Side chain changes in a nanobody directed at a Collimonas response regulator

The surface this nanobody covers is made of strand residues, neighbouring helices and connecting loops, with both nonpolar and charged side chains. It belongs to a putative two component transcriptional regulator from Collimonas. All structures and binding effects described here come from computational prediction, and none has been measured.

Target sequence: MKNILVVDDNPLNSNLARIILTRAGYTVHVFAGASEALRYLEKNTVDVVLTDVGMRDINGKEFCRLVKEGSHMVVPRMVAYTAFAMEEELLSIRAAGFDAVVIKPATRVQILAAVDPAS

Starting nanobody: EVQLVESGGGLVQPGGSLTLSCAASGFSFSLNIMAWYRQAPGKKRELVAGINPNGSTRYMDSVKGRFTISRDNAKNSVYLQMNSLRAEDTAVYYCAARELVYSSNKYWGQGTLVTVSS

Folding the sequences together gives this model.
Amino acid sequence: MKNILVVDDNPLNSNLARIILTRAGYTVHVFAGASEALRYLEKNTVDVVLTDVGMRDINGKEFCRLVKEGSHMVVPRMVAYTAFAMEEELLSIRAAGFDAVVIKPATRVQILAAVDPAS
Amino acid sequence: EVQLVESGGGLVQPGGSLTLSCAASGFSFSLNIMAWYRQAPGKKRELVAGINPNGSTRYMDSVKGRFTISRDNAKNSVYLQMNSLRAEDTAVYYCAARELVYSSNKYWGQGTLVTVSS
């Protein structure tokens, strides 16, 4: 069973994602900030990270870089969960190491496709 | 193979209207940003309007209030309604798609000509 880490400082966004993903059969771990999420990842592995890009403590682009630098054996799939995207922002998100982008508000189909593109 | 096929271009008088259509195939349409660009002779290609998968839109300043972008995910199509056309709107109009999930690829159509002239 795949484990998904959801990081978003807005509880409405994180709760929506948690409900969608839990109903789809994923185990979901939710954090309001990148610092707490990084501490979790020191001791645990996850298959996918779904993270807000505009977080206040450590923004999601920096968080993505830190996760990838700190992952010695297995790098999780990194999914950006952003309120806003223009061409330049999308290129910046990809350059930070994200594998996919979801523009919120998003449908169930959009979130599920982003976390598991093979299904 | 990804294909973007524009249609609806033509000759129209100033103040007139046209609707451009772009039929898309070969990718998951609802997981892409869709956009219209234009290129006038001797000018660089510029973004006219964009529409996110959730339906939110963006417009260049000179077309706001005159142009409307929309998408129909069931028909894999994006549209540009152009009203109150001006001579300055004369250009080749290109449909573009940006993938968000399976890759970061960008795709272009071949373009459709819009001429605004008396």

Residues are numbered sequentially along each chain, without an antibody numbering scheme, and all mutations are in the binder. In the starting model, binder Leu100 in CDR3 lies against target Leu90, Val101 and Ile103, while binder Arg98 and Lys106 form salt bridges with target Glu87. CDR1 reaches target Gln110 and Ala113, and CDR2 meets target Phe84, Ile103 and Lys104. Each trial is made from the best design so far and compared with it.

Trial 1 introduces p.Ser56Gly in CDR2, and predicted binding is greatly reduced. Binder Ser56 has no stable contact with the target, and the variant cannot be placed reliably, so contacts do not explain the loss. The starting design is kept.

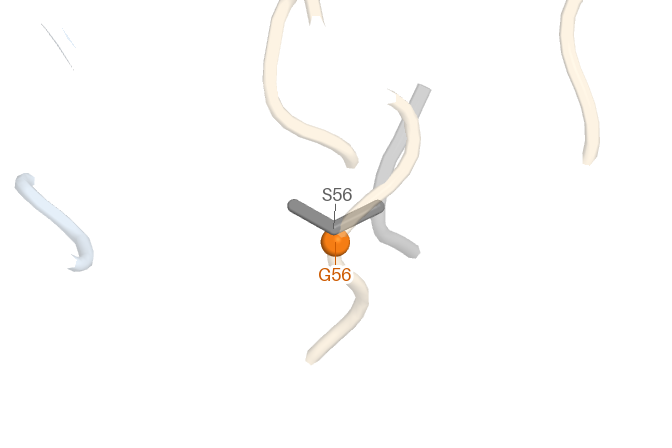
The p.Ser56Gly site, with the old side chain in gray and the new residue in orange; target residues, blue in close-ups, are too distant to appear here. Here and below, any dashes link polar atoms that lie close in one sampled model; some don't hold up in repeat predictions, and the text doesn't count them.

Trial 2 combines p.Ser56Gly with p.Glu99Ser in CDR3, and the pair far outperforms the start in silico. Binder Glu99 only grazes target Arg94, whereas Ser99 makes a backbone hydrogen bond to it. Gly56 lightly brushes target Phe84 and Met86. Elsewhere, binder Ser30 gains a backbone hydrogen bond to target Gln110, and binder Ile33 and Asn52 settle against target Met86. Ile33 leaves target Ile103, and binder Ser103 and Ser104 loosen from target Arg94.

This variant differs from that of trial 1 only by p.Glu99Ser, so the serine is beneficial when Gly56 is present. A small, neutral side chain may let CDR3 seat more comfortably. Whether the glycine adds anything is unknown, but both mutations are carried forward.

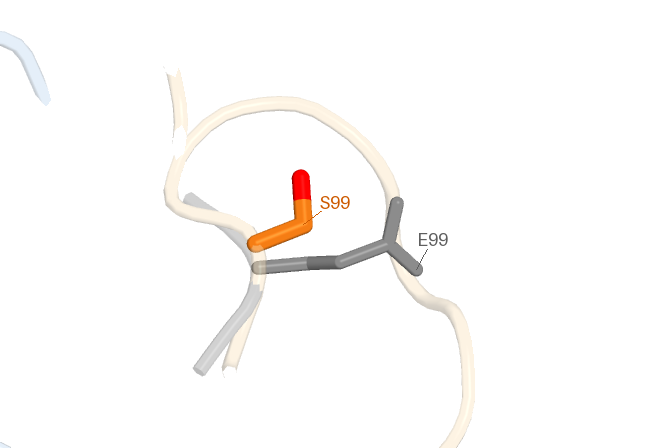
The p.Glu99Ser site, with no target residue near enough to be drawn.

Trial 3 makes p.Arg58Thr in CDR2 and p.Arg98Leu in CDR3. Predicted binding is sharply reduced. Binder Arg58 forms salt bridges with target Glu88 and Glu89, and binder Arg98 with target Glu87. Thr58 still rests against target Phe84 and Met86, and Leu98 against Glu87, but neither carries a charge. Lost pairing with this acidic stretch is a likely cause, although the cost cannot be divided between the mutations.

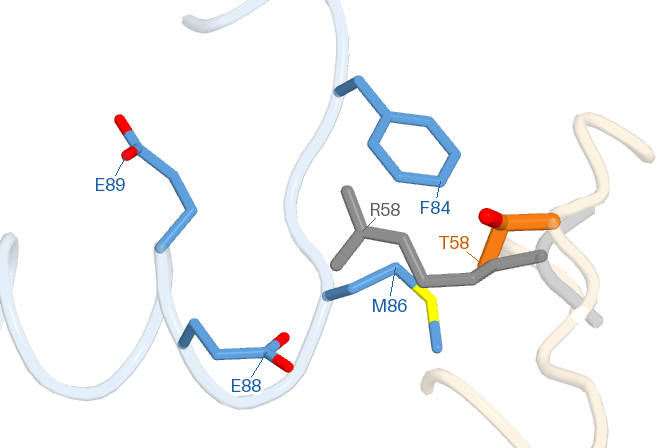
The p.Arg58Thr mutation beside target Phe84, Met86, Glu88 and Glu89.

With p.Arg58Phe in CDR2 and p.Lys106Arg in CDR3, trial 4 underperforms by a wide margin in silico. No dependable complex emerges. Phenylalanine cannot replace the salt bridges of binder Arg58, while arginine preserves the charge that binder Lys106 offers target Glu87 but changes its shape. Chemistry casts more suspicion on the phenylalanine, yet either mutation could be responsible.

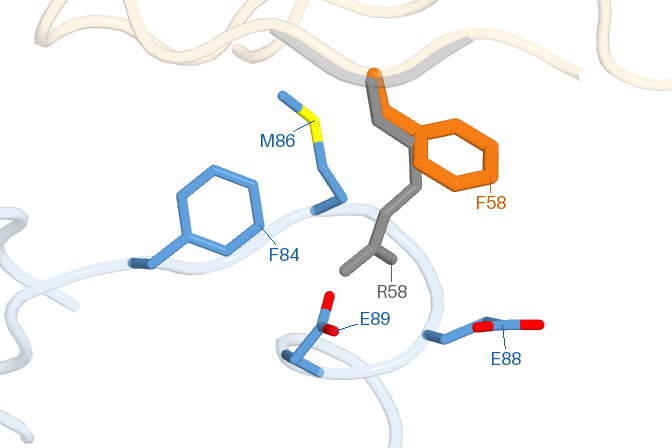
The p.Arg58Phe mutation, overlaid on the earlier design's pose, with target Phe84, Met86, Glu88 and Glu89.

Trial 5 pairs p.Ser99Leu with p.Ser104Gly, both in CDR3, and predicted binding is greatly reduced. Beforehand, binder Ser99 bonds through its backbone to target Arg94, which Ser104 only skims. The variant's placement is uncertain. Added bulk at position 99 or added flexibility at position 104 could disturb the loop, since even a backbone contact depends on the conformation that side chains encourage.

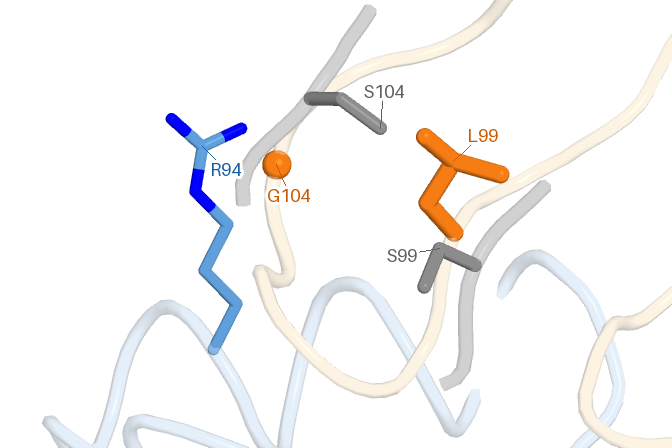
The p.Ser99Leu and p.Ser104Gly mutations near target Arg94.

In trial 6, p.Ile33His in CDR1 strongly underperforms in silico. Binder Ile33 lies against target Met86, a pairing of nonpolar side chains. Histidine is flatter and more polar and may fit this spot poorly, though there is no reliable pose in which to check.

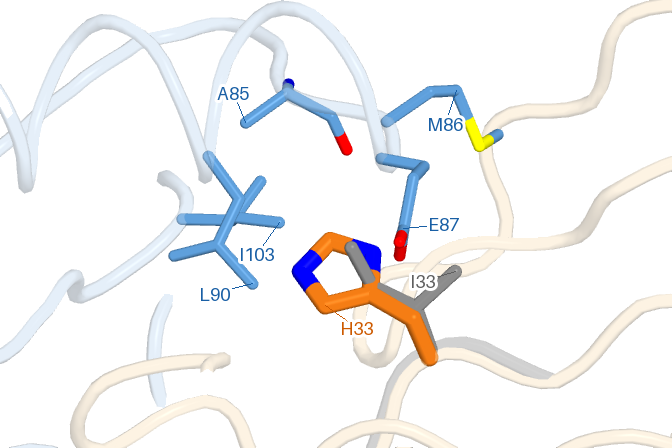
The p.Ile33His mutation, overlaid on the earlier design's pose, among target Ala85, Met86, Glu87, Leu90 and Ile103.

Trial 7 tests p.Leu31Tyr in CDR1 with p.Ser104Lys in CDR3, giving a large reduction in predicted binding. Binder Leu31 sits on a target helix at Gln110 and Ala113, where a tyrosine ring may be too large. Lysine at binder position 104 could also bring a positive charge near target Arg94. Without a trustworthy model of the variant, crowding and repulsion both remain conjectures.

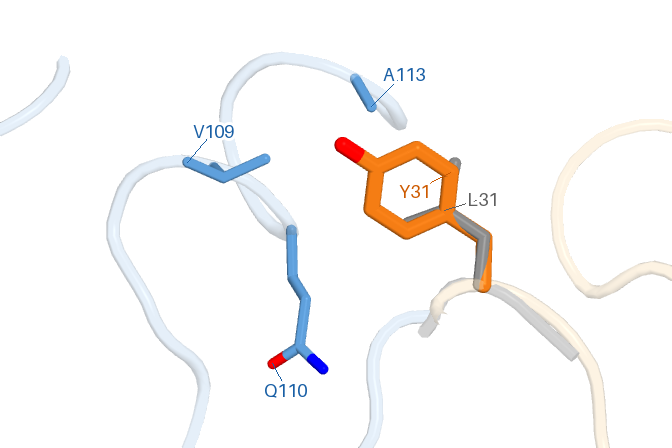
The p.Leu31Tyr mutation beside target Val109, Gln110 and Ala113.

Trial 8 makes p.Pro53Ala in CDR2, and the variant falls far behind in silico. Binder Pro53 makes only glancing contact with target Ile103 and Gln110, yet the alanine variant has no well-defined bound position. Because proline restricts the backbone, its contribution may be to hold the neighbouring binder Asn52 and Asn54 in place.

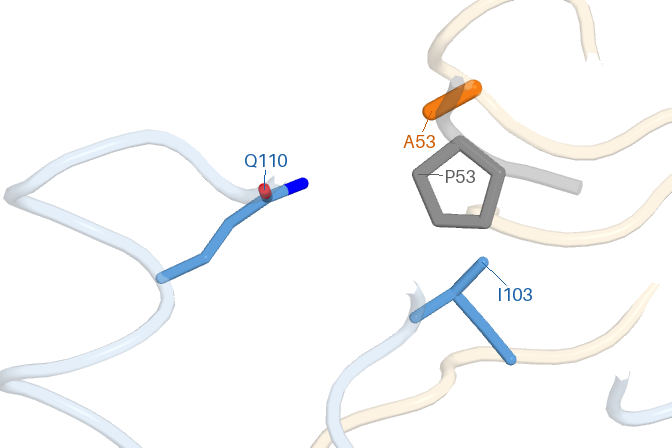
The p.Pro53Ala mutation near target Ile103 and Gln110.

For p.Lys106Ser in trial 9, predicted binding is reduced. Binder Lys106 in CDR3 lies along target Glu87 and forms a salt bridge with it, whereas the short, neutral serine makes no lasting contact. Binder Tyr37 gains a hydrogen bond to Glu87, amid other gains and losses, but this apparently does not compensate. The single mutation supports a role for a long, positively charged side chain here.

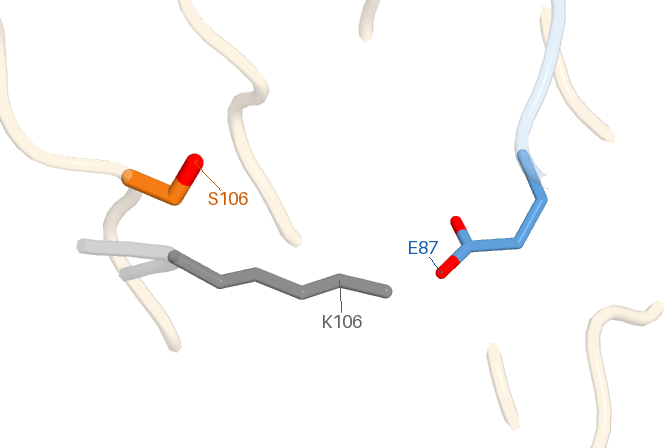
The p.Lys106Ser mutation beside target Glu87.

Trial 10 introduces p.Ser103Leu in CDR3, and predicted binding is improved. Binder Ser103 scarcely reaches target Arg94, but leucine fits against target Arg94, Asp99, Ala100 and Val101. The larger nonpolar side chain probably buries surface that serine leaves exposed, as even charged residues offer carbon atoms for packing. Binder Ile33 also gains contact with target Leu90 and Ile103, while some interactions lapse, including the salt bridge from binder Arg58 to target Glu88. Leu103 joins Gly56 and Ser99 in the best design so far.

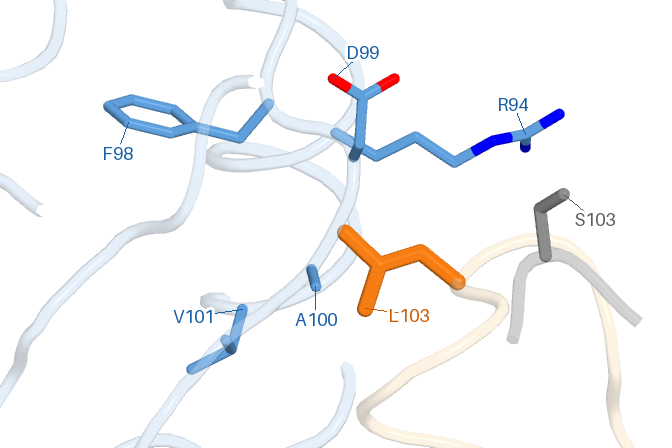
The p.Ser103Leu mutation among target Arg94, Phe98, Asp99, Ala100 and Val101.

Trial 11, with p.Leu31Ile in CDR1 and p.Arg98Asn in CDR3, underperforms in silico. Binder Ile31 keeps the contacts with target Gln110 and Ala113. Asn98 stays against target Leu90 but cannot form the salt bridge with target Glu87, which binder Tyr37 again approaches. The missing charge is a plausible cause, consistent with trial 3, but it is not isolated. Binder Asn52 also loses its hydrogen bond to the backbone of target Ala85, and binder Leu100 leaves Leu90.

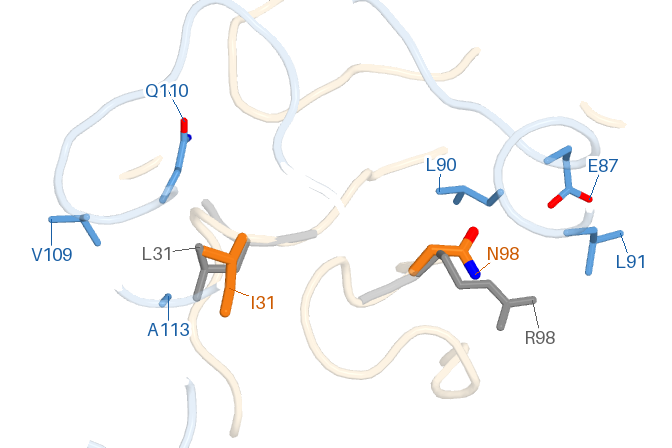
The p.Leu31Ile and p.Arg98Asn mutations with target Glu87, Leu90, Leu91, Val109, Gln110 and Ala113.

In trial 12, p.Tyr102Asn in CDR3 leaves predicted binding essentially unchanged. The tyrosine rests on target Pro117, whereas asparagine merely brushes target Asp99. Binder Leu103 gains a backbone hydrogen bond with Asp99, and binder Asn52 trades its bond to target Ala85 for contact with target Met86. Either the ring contributes little or these shifts offset its loss. The best design so far retains Tyr102.

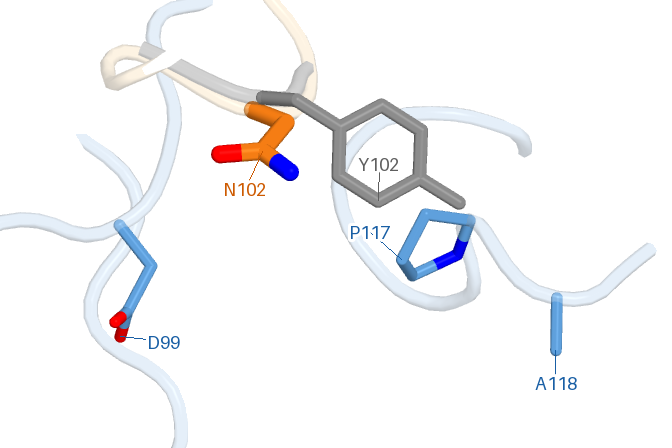
The p.Tyr102Asn mutation near target Asp99, Pro117 and Ala118.

Trial 13 combines p.Gly50Arg in CDR2 with p.Leu100Gly in CDR3. Predicted binding is greatly reduced, and the variant has no reliable placement. Glycine removes the side chain that binder Leu100 sets against target Leu90, Val101 and Ile103. Arginine adds bulk and charge where binder Gly50 just reaches target Met86. Either change could account for the result.

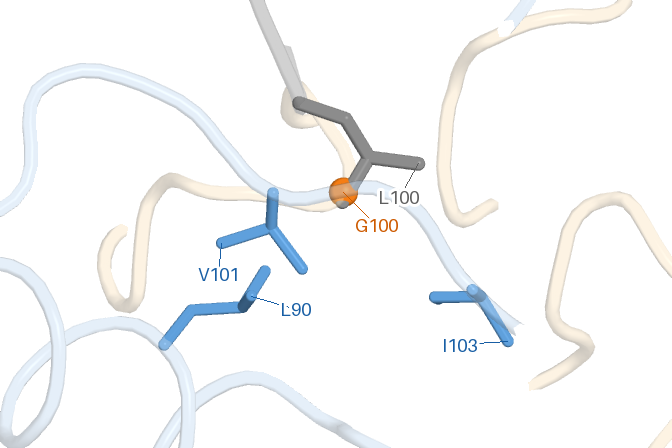
The p.Leu100Gly mutation, overlaid on the earlier design's pose, with target Leu90, Val101 and Ile103.

The CDR3 mutations p.Arg98Glu and p.Leu100Tyr make up trial 14, which underperforms heavily in silico. The model cannot settle on a complex, so the explanation rests on the earlier contacts. Glutamate would place a negative charge opposite target Glu87, turning attraction into repulsion. Tyrosine would bring a large ring and a hydroxyl to the nonpolar patch occupied by binder Leu100. Their effects cannot be separated.

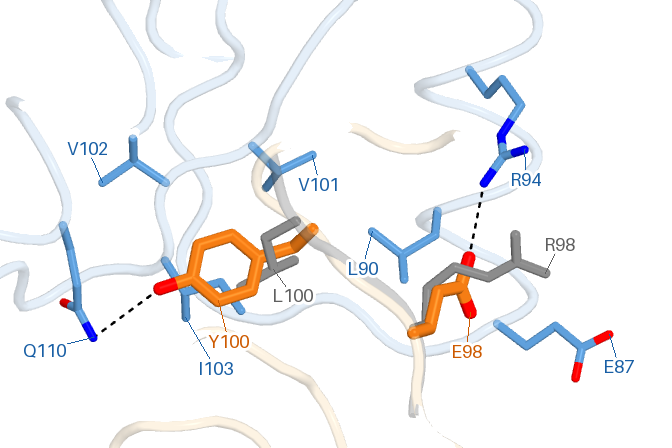
The p.Leu100Tyr and p.Arg98Glu mutations with target Glu87, Leu90, Arg94, Val101, Val102, Ile103 and Gln110.

Trial 15 makes p.Asn52Ser in CDR2 and p.Leu100Ile in CDR3, and predicted binding is reduced. Binder Ile100 keeps the backbone hydrogen bond with target Val101 but loses leucine's packing against target Leu90, Val101 and Ile103, suggesting that branching matters even at equal size. Binder Asn52 lies against target Phe84 and Ile103 and bonds to the backbone of target Ala85, whereas the shorter serine only grazes target Met86 and Ile103. Both sites lose contacts, so neither alone can be blamed.

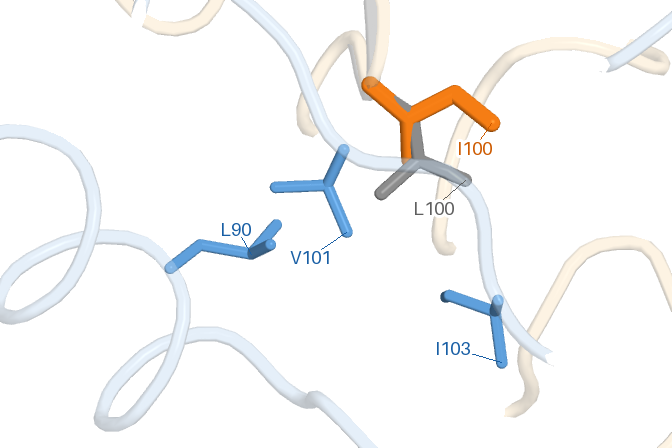
The p.Leu100Ile mutation beside target Leu90, Val101 and Ile103.

Trial 16 introduces p.Gly50Tyr in CDR2, which greatly underperforms in silico. The ring gains packing against target Phe84 and Met86, but its neighbours lose contacts. Binder Ile33 leaves target Met86, binder Asn52 loses its bond to target Ala85, and binder Arg58 loses its salt bridge with target Glu89. Glycine probably leaves room for these interactions, an interpretation that also fits the arginine variant in trial 13.

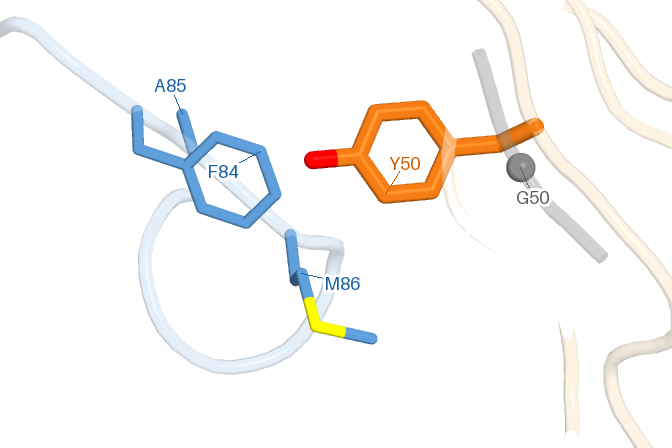
The p.Gly50Tyr mutation beside target Phe84, Ala85 and Met86.

The best design overall is that of trial 10, carrying p.Ser56Gly, p.Glu99Ser and p.Ser103Leu. Its predicted binding is greatly improved over the start, and its interface is modelled with confidence.

Final nanobody: EVQLVESGGGLVQPGGSLTLSCAASGFSFSLNIMAWYRQAPGKKRELVAGINPNGGTRYMDSVKGRFTISRDNAKNSVYLQMNSLRAEDTAVYYCAARSLVYLSNKYWGQGTLVTVSS

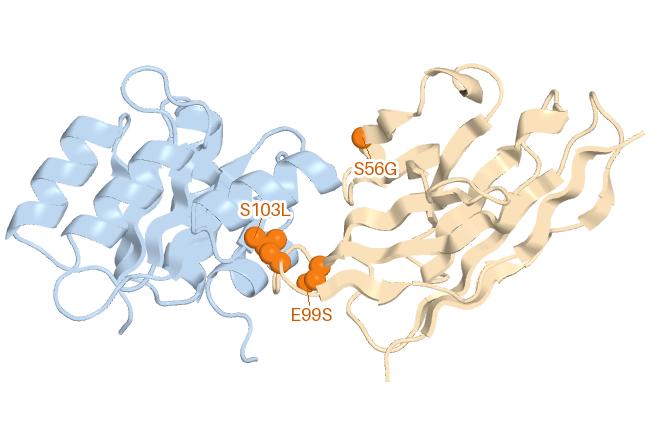
The whole final complex, with the target in pale blue, the binder in pale orange and the side chains that differ from the start as orange spheres.

Against this target, the predictions favor a nonpolar centre bordered by positive charge. Leucine at binder position 100 suits target Leu90, Val101 and Ile103, and leucine at binder position 103 extends the packing toward target Arg94 and Ala100. Binder Leu31 and Ile33 add aliphatic contacts, while binder Asn52 and Asn54 hydrogen bond to the target backbone. Long basic side chains at binder positions 58, 98 and 106 complement the acidic stretch from target Glu87 to Glu89.

The predictions also favor binder residues that appear to preserve loop shape and spacing: glycine at 50, proline at 53 and, alongside Gly56, serine at 99. Position 102 tolerates asparagine in place of tyrosine. The changes to avoid on this computed evidence are bulk at 50, histidine at 33, alanine at 53 and serine at 106. Removing the arginines at 58 and 98 or reshaping Leu100 also appears unfavorable, although that evidence comes only from paired mutations.